Scientist: The surface in question is a patch of strands, loops and a C-terminal helix on a Clostridium protein, thiol-disulfide isomerase and thioredoxin, possibly just one domain of it. A nanobody covers that patch.

The target sequence is MVKLNSLQEIEEYIKSNDISFLYFGNETCGVCTALLPKIIEILKRYPNIKMAYIEIDDVKLAMERYSIFTIPVILLYVEGKETIREARFISVNDVEEKLKRISTIYK

The starting nanobody is DVQLVESGGGLVQPGGSLRLSCAASESISSIYFMAWYRQGPGEQRELVAVISIRGDADYADSVKGRFTISRDNAKNMVYLLMSNLRPEDTAVYYCNRYNGGPWGQGTQVTVSS

This is the structural model for those sequences.
């Protein structure tokens, strides 16, 4: 799992991958630490989706740049375009359903 | 935020056809996937069709071969051509970006003999 440490690294990751899955969290956030392993397990089934982790306290400018007002937040980009944004009540099953659909249609 | 207005619904007999339209207030060329959803009486909203910015489409099993989604990025329009309609296709139809919300008013499709 890749960790991104700056806005530049986040922007380059989005540009250099067809499908980027960004997980914004914090090591001291209980919900973030409970959810992250489940997300990692899902993404093993979708190797064309490139996951990265952002510790939001290390990249505070990402809060404004990506409109992140809570954690955890999941952002998924397809060819640089925001396609999934999950926050608040993140359902692992709903996330995987969306990933499956995207993986099926994306060529 | 993109505002989306659905139209083209109506009452149609089984086996009939309808073409739904979705007008966007802003450019949809910034949205990779556009979609049509539907919600029948007492049911949850379900995905019907999705289309990528390049025109690659996918469909719910219940509508494959009968419905066609298309998009015109220059006109900011999304369409759903519905053929061989069945009573179970009766629903309010909504367009949105894939994984989107908030929802518009939708357009009612009623298939009745």
């Amino acid at each position: 799992m890749v960790k991104l440490n700056s806005l530049q690294e986040i922007e380059e990751y989005i540009k250099s991958n067809d499908i980027s899955f960004l997980y914004f969290g914090n090591e001291t956030c209980g919900v973030c630490t409970a959810l992250l392993p489940k997300i990692i397990e899902i993404l093993k089934r979708y190797p064309n989706i490139k996951m990265a982790y952002i510790e939001i306290d290390d990249v505070k400018l990402a809060m404004e740049r990506y409109s992140i007002f809570t954690i955890p937040v999941i952002l998924l980009y397809v060819e640089g375009k925001e396609t999934i944004r999950e926050a608040r009540f993140i359902s692992v099953n709903d996330v995987e359903e969306k990933l499956k659909r995207i993986s099926t249609i994306y060529k | 935020d993109v505002q989306l207005v659905e139209s083209g619904g109506g009452l149609v007999q089984p086996g009939g056809s309808l073409r739904l339209s979705c007008a966007a207030s802003e450019s949809i060329s910034s949205i990779y996937f556009m979609a049509w959803y539907r919600q029948g009486p007492g049911e949850q909203r379900e995905l019907v069709a999705v289309i990528s910015i390049r025109g690659d489409a996918d469909y719910a099993d219940s509508v494959k071969g009968r419905f066609t989604i298309s998009r015109d990025n220059a006109k900011n329009m999304v369409y759903l051509l519905m053929s061989n309609l069945r009573p179970e296709d009766t629903a309010v139809y909504y367009c949105n970006r894939y994984n989107g919300g908030p929802w518009g008013q939708g357009t009612q499709v009623t298939v009745s003999s």

Colleague: The structures and binding outcomes here are all computed, and none is measured. Numbering runs sequentially along each chain, with no antibody scheme. Each variant is compared with the template, the best design so far.

Scientist: The binder's Y32, in CDR1, rests against the target's V78, E79, K81 and Y106. If Y32G is the only difference, does binding stay the same?

Colleague: Yes, it is predicted to stay about the same, so the template stands. Glycine only grazes K81, but the binder's F33 picks up V78 and its N99 hydrogen-bonds to the backbone of target R85, which may offset the lost ring.

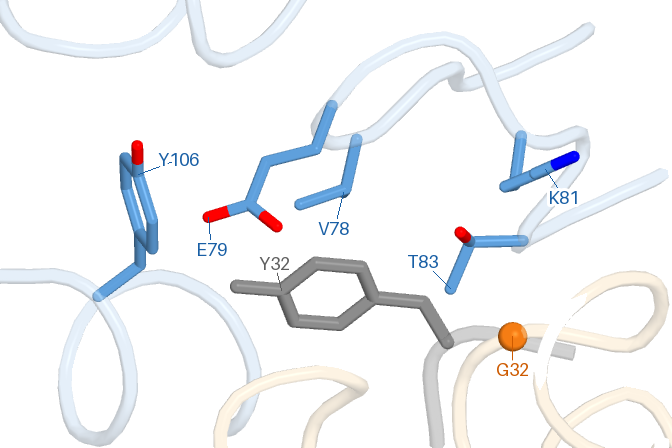
Y32G near target V78, E79, K81 and Y106, with the old side chain gray, the new one orange and target residues blue. In every panel, a dashed line is a polar contact in that particular model; some don't hold up in repeat predictions, and the text doesn't count them.

Scientist: What about S30A with F33Y, both in CDR1? S30 grazes target K81, and F33 lies against T83, I102 and I105. Worth it?

Colleague: Probably not; binding is predicted to fall. No reliable pose emerges. The added hydroxyl may sit badly in a largely nonpolar spot, though S30A could also contribute.

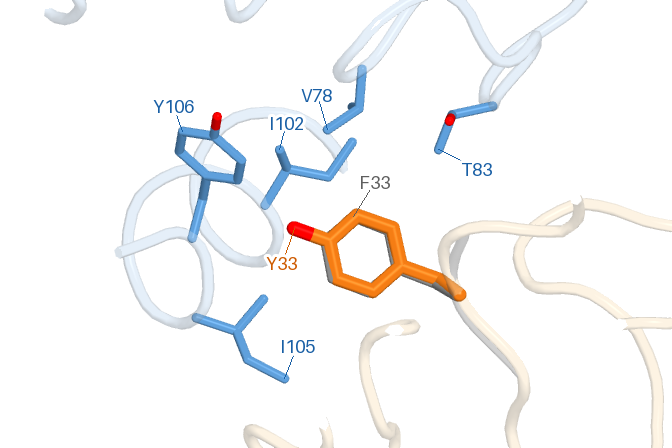
F33Y laid onto the earlier pose, near target T83, I102 and I105.

Scientist: N99, in CDR3, touches and hydrogen-bonds to target K98. What would you expect from N99L?

Colleague: Probably stronger binding, and this becomes the template. Leucine reaches target I84 and I102 while still touching K98, so nonpolar packing seems worth more here than the hydrogen bond. The binder's F33 trades T83 for V78 and Y106, its Y98 gains I105, and its L47 and V50 leave R101.

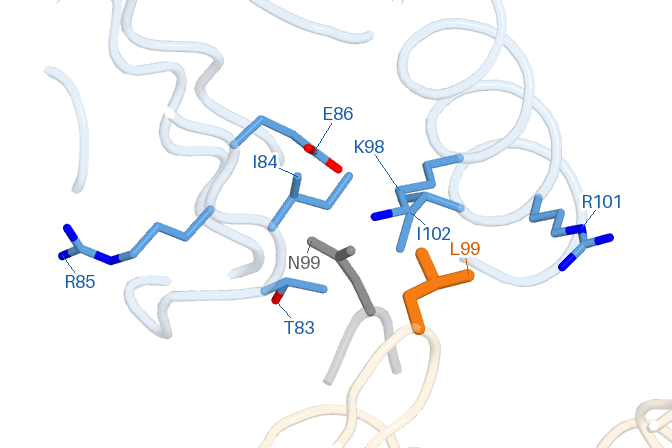
N99L among target I84, K98 and I102.

Scientist: F33 now sits against target V78, I105 and Y106, while CDR3's R97 skims E82. Would F33N with R97K leave binding unchanged?

Colleague: No, predicted binding drops sharply, with no dependable pose. R97K keeps its charge, so I suspect the replacement of a greasy ring by a small amide, but the two aren't separated.

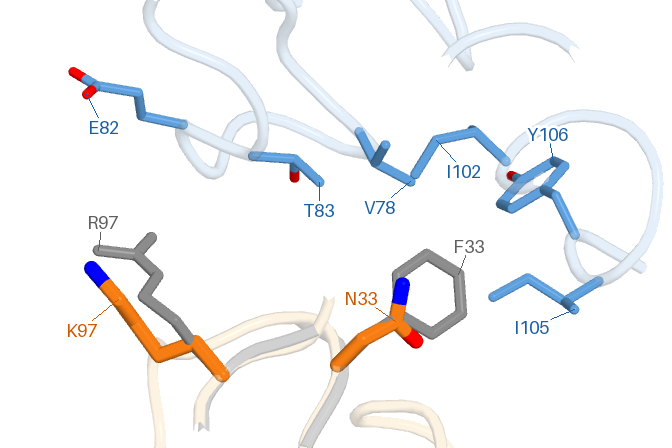
F33N and R97K laid onto the earlier pose, near target V78, E82, I105 and Y106.

Scientist: The backbone of binder S29 hydrogen-bonds to target K81, and D56 in CDR2 touches K107. Is S29F with D56N worthwhile?

Colleague: Probably not; a large loss of binding is predicted, and the pose is uncertain. A bulky ring might disturb CDR1 enough to break that backbone bond, while D56N removes a negative charge beside a lysine.

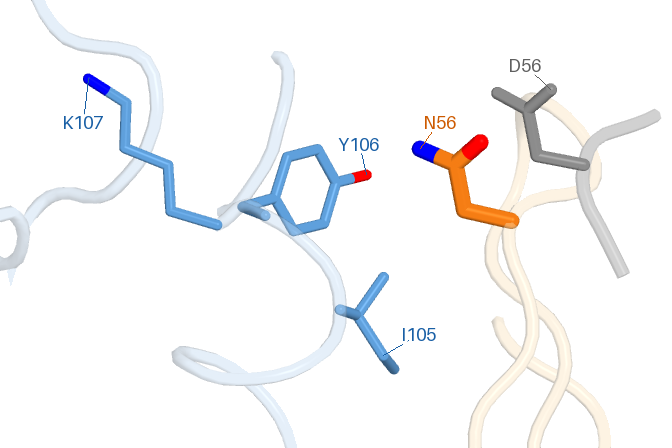
D56N near target I105, Y106 and K107.

Scientist: And what would S29F do alongside L99D? S29 has that bond to K81, and L99 contacts target I84, K98 and I102.

Colleague: Probably weaken binding greatly, again without a trustworthy pose. Aspartate puts a charge against two isoleucines, which is likely costly even with K98 nearby. S29F is common to both recent losses, though, so it could be responsible too.

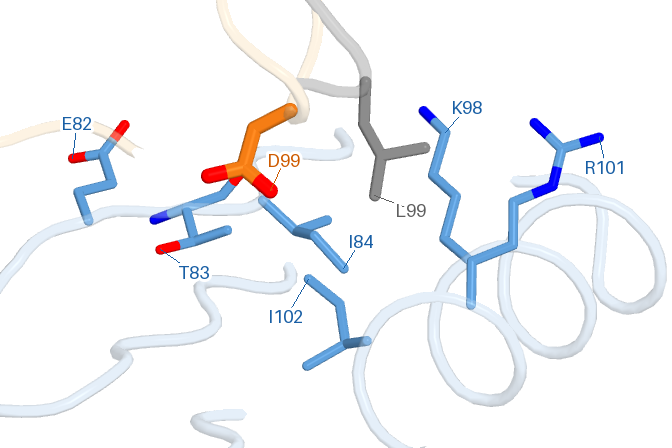
L99D laid onto the earlier pose, near target I84, K98 and I102.

Scientist: CDR1's I28 has no lasting target contact, and D56 touches K107. With I28L and D56Y, does binding hold level?

Colleague: No, it is predicted to increase, and both mutations enter the template. Neither new residue holds a steady contact, and the binder's I53 loses its packing on K81. The contacts don't explain this gain.

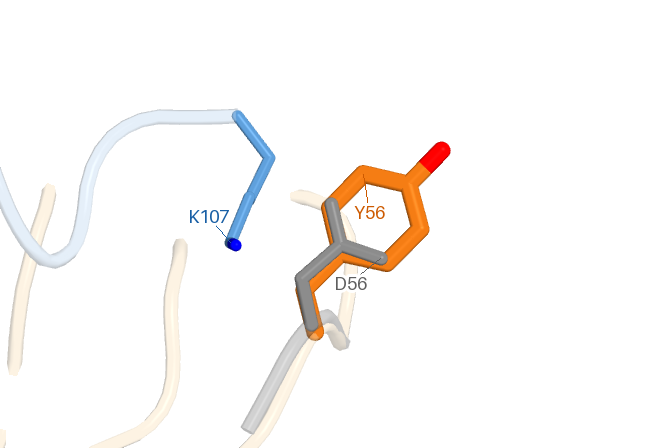
D56Y near target K107.

Scientist: Y32 now hydrogen-bonds to target E79 as well as touching it, V78, K81 and Y106. CDR2's R54 forms a salt bridge with E79. Is Y32A with R54L worth having?

Colleague: Probably not; computed binding falls steeply and no convincing pose remains. Both polar links to E79 go at once, along with the ring's packing. That combination may be the trouble, but neither mutation can be blamed alone.

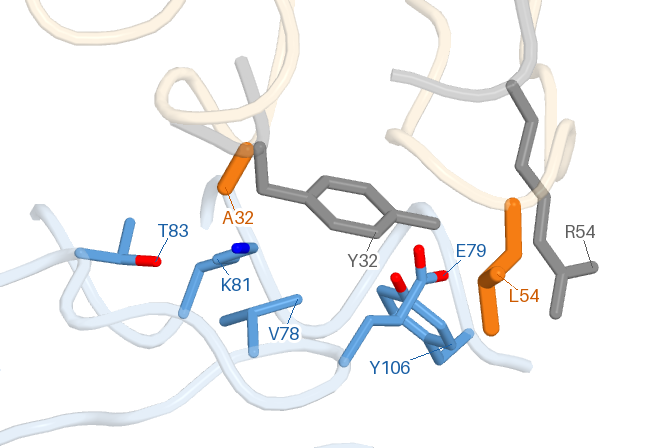
Y32A and R54L near target V78, E79, K81 and Y106.

Scientist: What do you expect from Y32F with I53V? Y32 has those same contacts, and I53, in CDR2, just brushes target K81.

Colleague: Probably weaker binding. Phenylalanine keeps all the packing partners but cannot hydrogen-bond to E79, and valine still brushes K81. The missing hydroxyl is the likelier cause, although I53V may play a part.

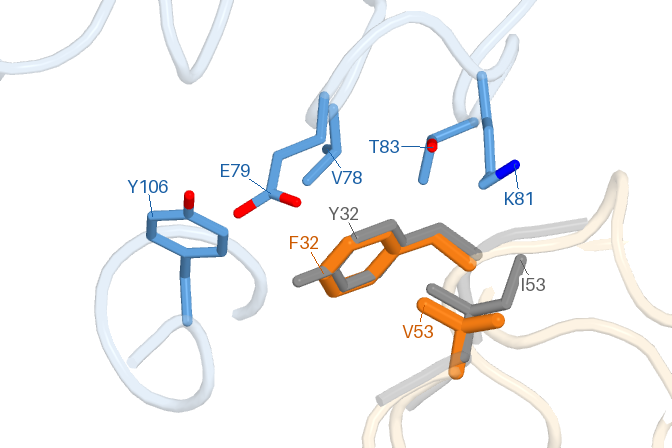
Y32F and I53V near target V78, E79, K81 and Y106.

Scientist: Suppose the only differences are S29A and R97Q, where S29's backbone binds target K81 and R97 skims E82. Is binding the same?

Colleague: No, it is predicted to be far weaker, with no settled pose. Alanine could still make a backbone bond, so the contacts offer little explanation. The serine or the arginine may help shape its own loop.

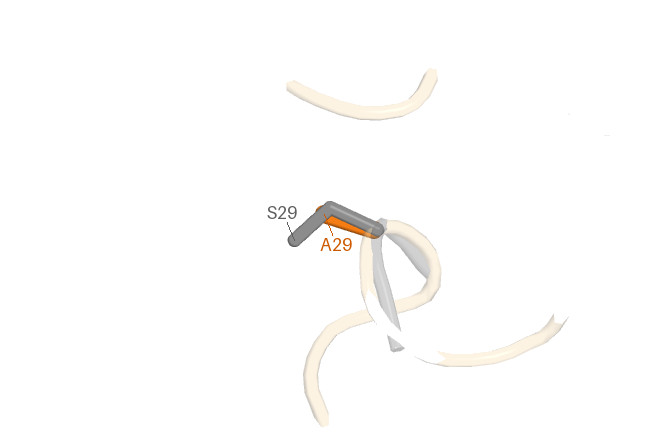
S29A laid onto the earlier pose, with no target residue close enough to be drawn.

Scientist: Is Y32L alone worth it, in place of the ring that spans target V78, E79, K81 and Y106 and hydrogen-bonds to E79?

Colleague: Probably not; the prediction is weaker binding. Leucine reaches only V78 and E79, without the hydrogen bond. The backbone bond to K81 shifts from binder S29 to S30, and L99 loses I102. On this template, a nonpolar side chain alone seems insufficient.

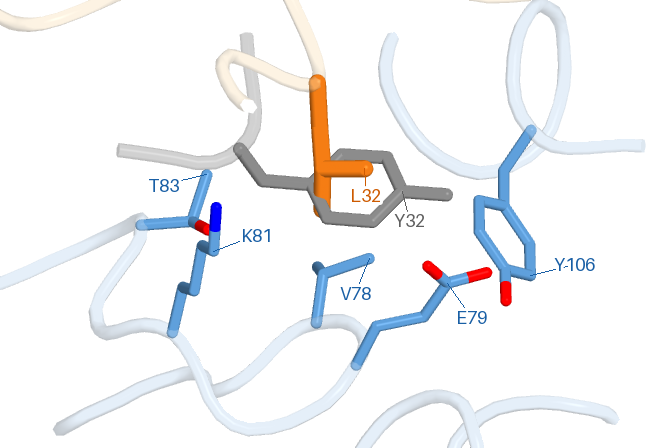
Y32L near target V78, E79, K81 and Y106.

Scientist: The binder's S30 and I53 each only graze target K81. What should S30D with I53L do?

Colleague: Probably strengthen binding, and the pair is carried forward. D30 forms a salt bridge with K81, L53 packs against it, and binder R54 adds packing on E79. Lysine has a charged tip on a greasy stem, so both mutations plausibly help.

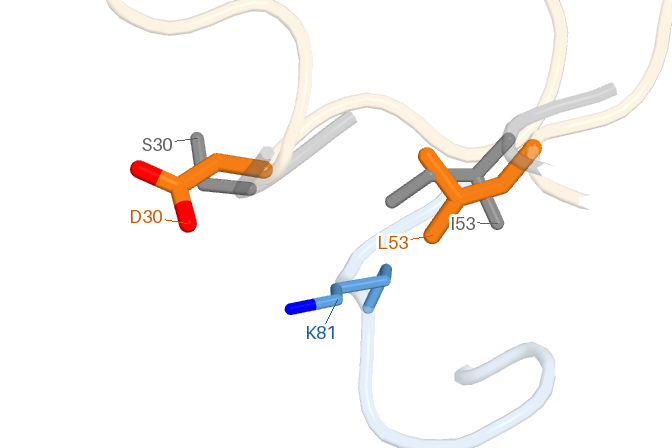
S30D and I53L beside target K81.

Scientist: CDR2's V50 touches target I105, and L99 now lies against K98, R101 and I102. Would V50I with L99Q preserve binding?

Colleague: No, a large decrease is predicted. I50 still touches I105. Q99 contacts I84 and K98 and hydrogen-bonds to K98, but loses R101 and I102, while binder F33 slips off V78 and Y106. This echoes the original asparagine and suggests a polar residue fits poorly, though extra bulk at 50 may also matter.

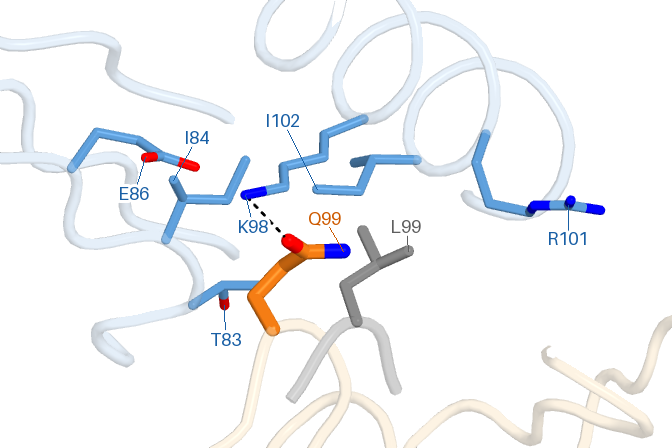
L99Q near target I84, K98, R101 and I102.

Scientist: How about S29K with Y32G? S29 has its backbone bond to target K81, and Y32 its bond to E79 and packing around V78 and Y106. Any benefit?

Colleague: Probably none; binding is predicted to fall a long way, and the pose is unreliable. Y32G was tolerated in the starting design, which casts suspicion on putting a lysine near K81. But Y32 has since gained its hydrogen bond, so removing it may now cost more.

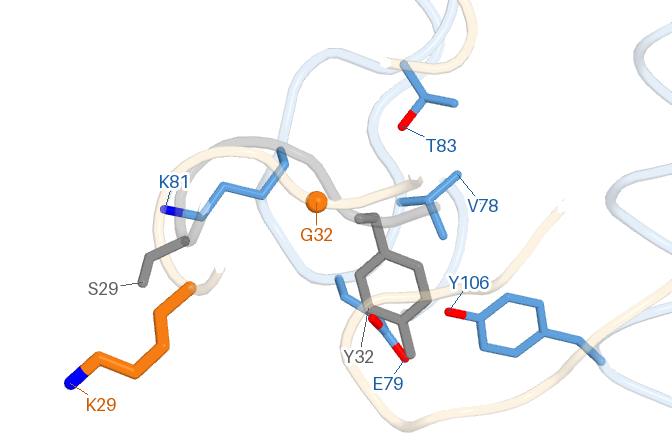
Y32G and S29K near target V78, E79, K81 and Y106.

Scientist: D30 pairs with target K81, and F33 nestles among V78, I102, I105 and Y106. What is your expectation for D30Y with F33W?

Colleague: Probably much weaker binding, with no credible pose. Tyrosine cannot make the salt bridge, and tryptophan may be too large for the hollow that phenylalanine fills. Either could account for it.

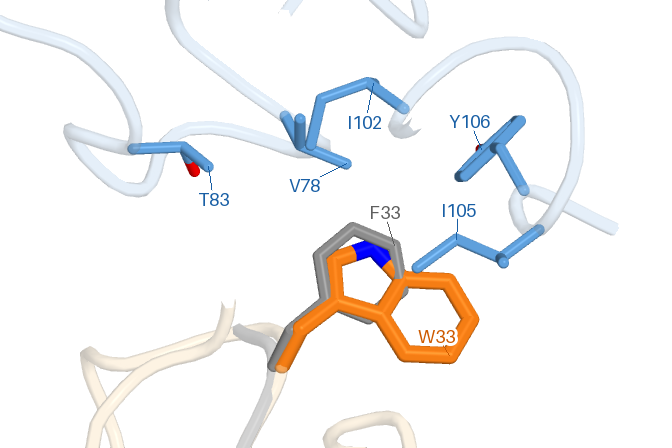
F33W laid onto the earlier pose, among target V78, I102, I105 and Y106.

Scientist: If Y32W is the sole change, replacing the tyrosine that bonds to target E79 and touches V78, K81 and Y106, is binding unaffected?

Colleague: No, it is predicted to drop heavily. Tryptophan keeps V78, E79 and Y106 but loses K81 and the hydrogen bond. Binder S29 and L53 also let go of K81, despite new contacts elsewhere with R101 and I105. The larger ring seems to shift the binder away from that lysine.

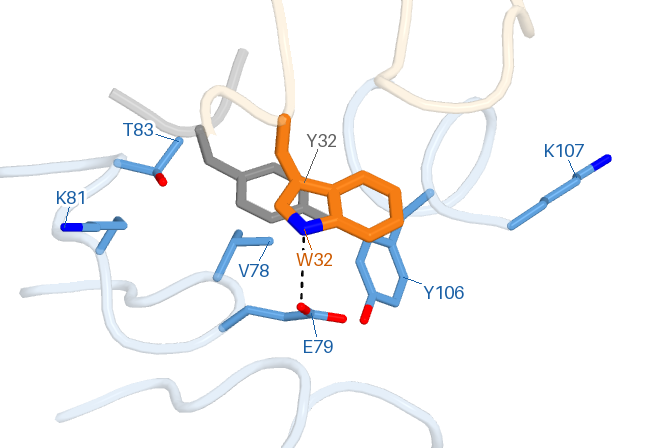
Y32W near target V78, E79, K81 and Y106.

Scientist: In this template, L53 leans on target K81 and Y56 on K107. Are L53S and Y56N worth making?

Colleague: Probably not; much weaker binding is predicted, and no clear pose appears. Both swap a sizeable side chain for a small polar one, which would likely cover those lysine stems less well.

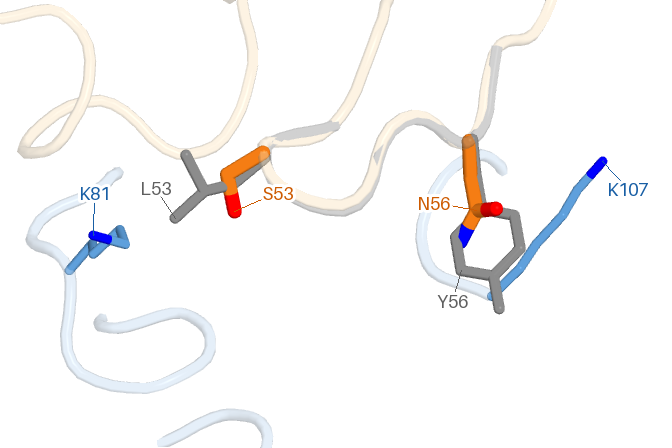
Y56N and L53S near target K81 and K107.

Scientist: V50 rests on target I105, and R54 packs against E79 and forms a salt bridge with it. What would you expect of V50A with R54P?

Colleague: Probably stronger binding, making this the template. A50 only skims I105, and P54 has no steady contact. However, the binder's framework Y37 now hydrogen-bonds to target R101, and its Y98 gains hydrogen bonds with R101 involving both residues' backbones. A smaller residue at 50 or a stiffer CDR2 may let the binder settle against the helix.

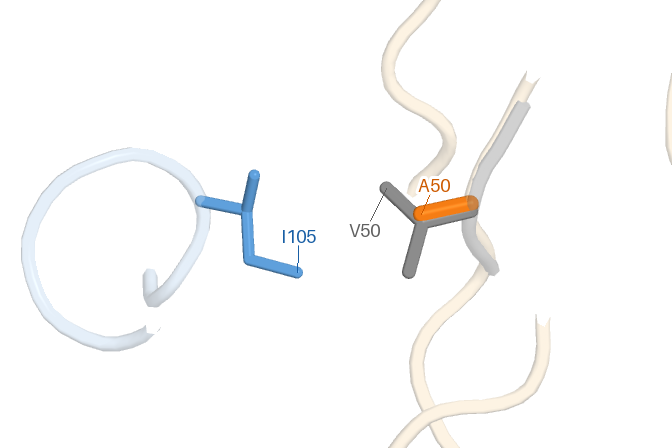
V50A beside target I105.

Scientist: Which design comes out best overall?

Colleague: That one, carrying I28L, S30D, V50A, I53L, R54P, D56Y and N99L. It is predicted to bind far better than the start, with a confidently modelled interface.

Its sequence is DVQLVESGGGLVQPGGSLRLSCAASESLSDIYFMAWYRQGPGEQRELVAAISLPGYADYADSVKGRFTISRDNAKNMVYLLMSNLRPEDTAVYYCNRYLGGPWGQGTQVTVSS

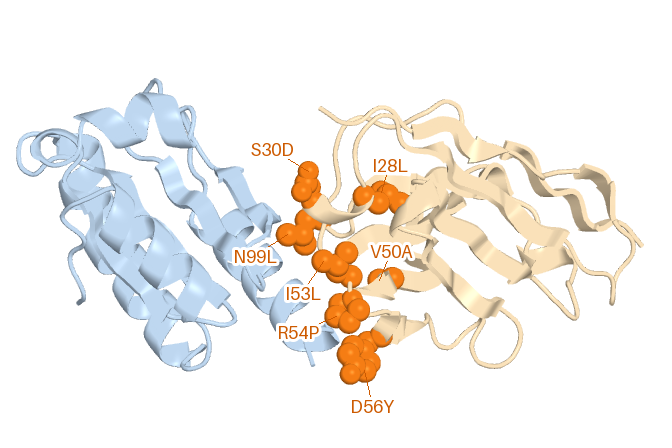
The final complex, with the target pale blue, the binder pale orange and side chains that differ from the start as orange spheres.

Scientist: So what does this target want from a binder?

Colleague: The predictions favor nonpolar cover for its V78, I84, I102, I105 and Y106, with hydrogen bonds to E79, K81 and R101. On the binder, that means phenylalanine at 33, leucine at 99, and Y98 and Y37 engaging R101. Tyrosine suits 32, where it both packs and bonds to E79, although glycine was tolerated at the start.

Around target K81, they favor keeping binder S29 and pairing L53 with D30, though D30's salt bridge is not among the final design's steady contacts. The salt bridge from position 54 appears dispensable, at least with alanine at 50.

They disfavor leucine or tryptophan at 32, polar residues at 99, and replacing S29, F33 or R97. Those last three were only ever changed alongside another mutation, so their individual importance is less certain.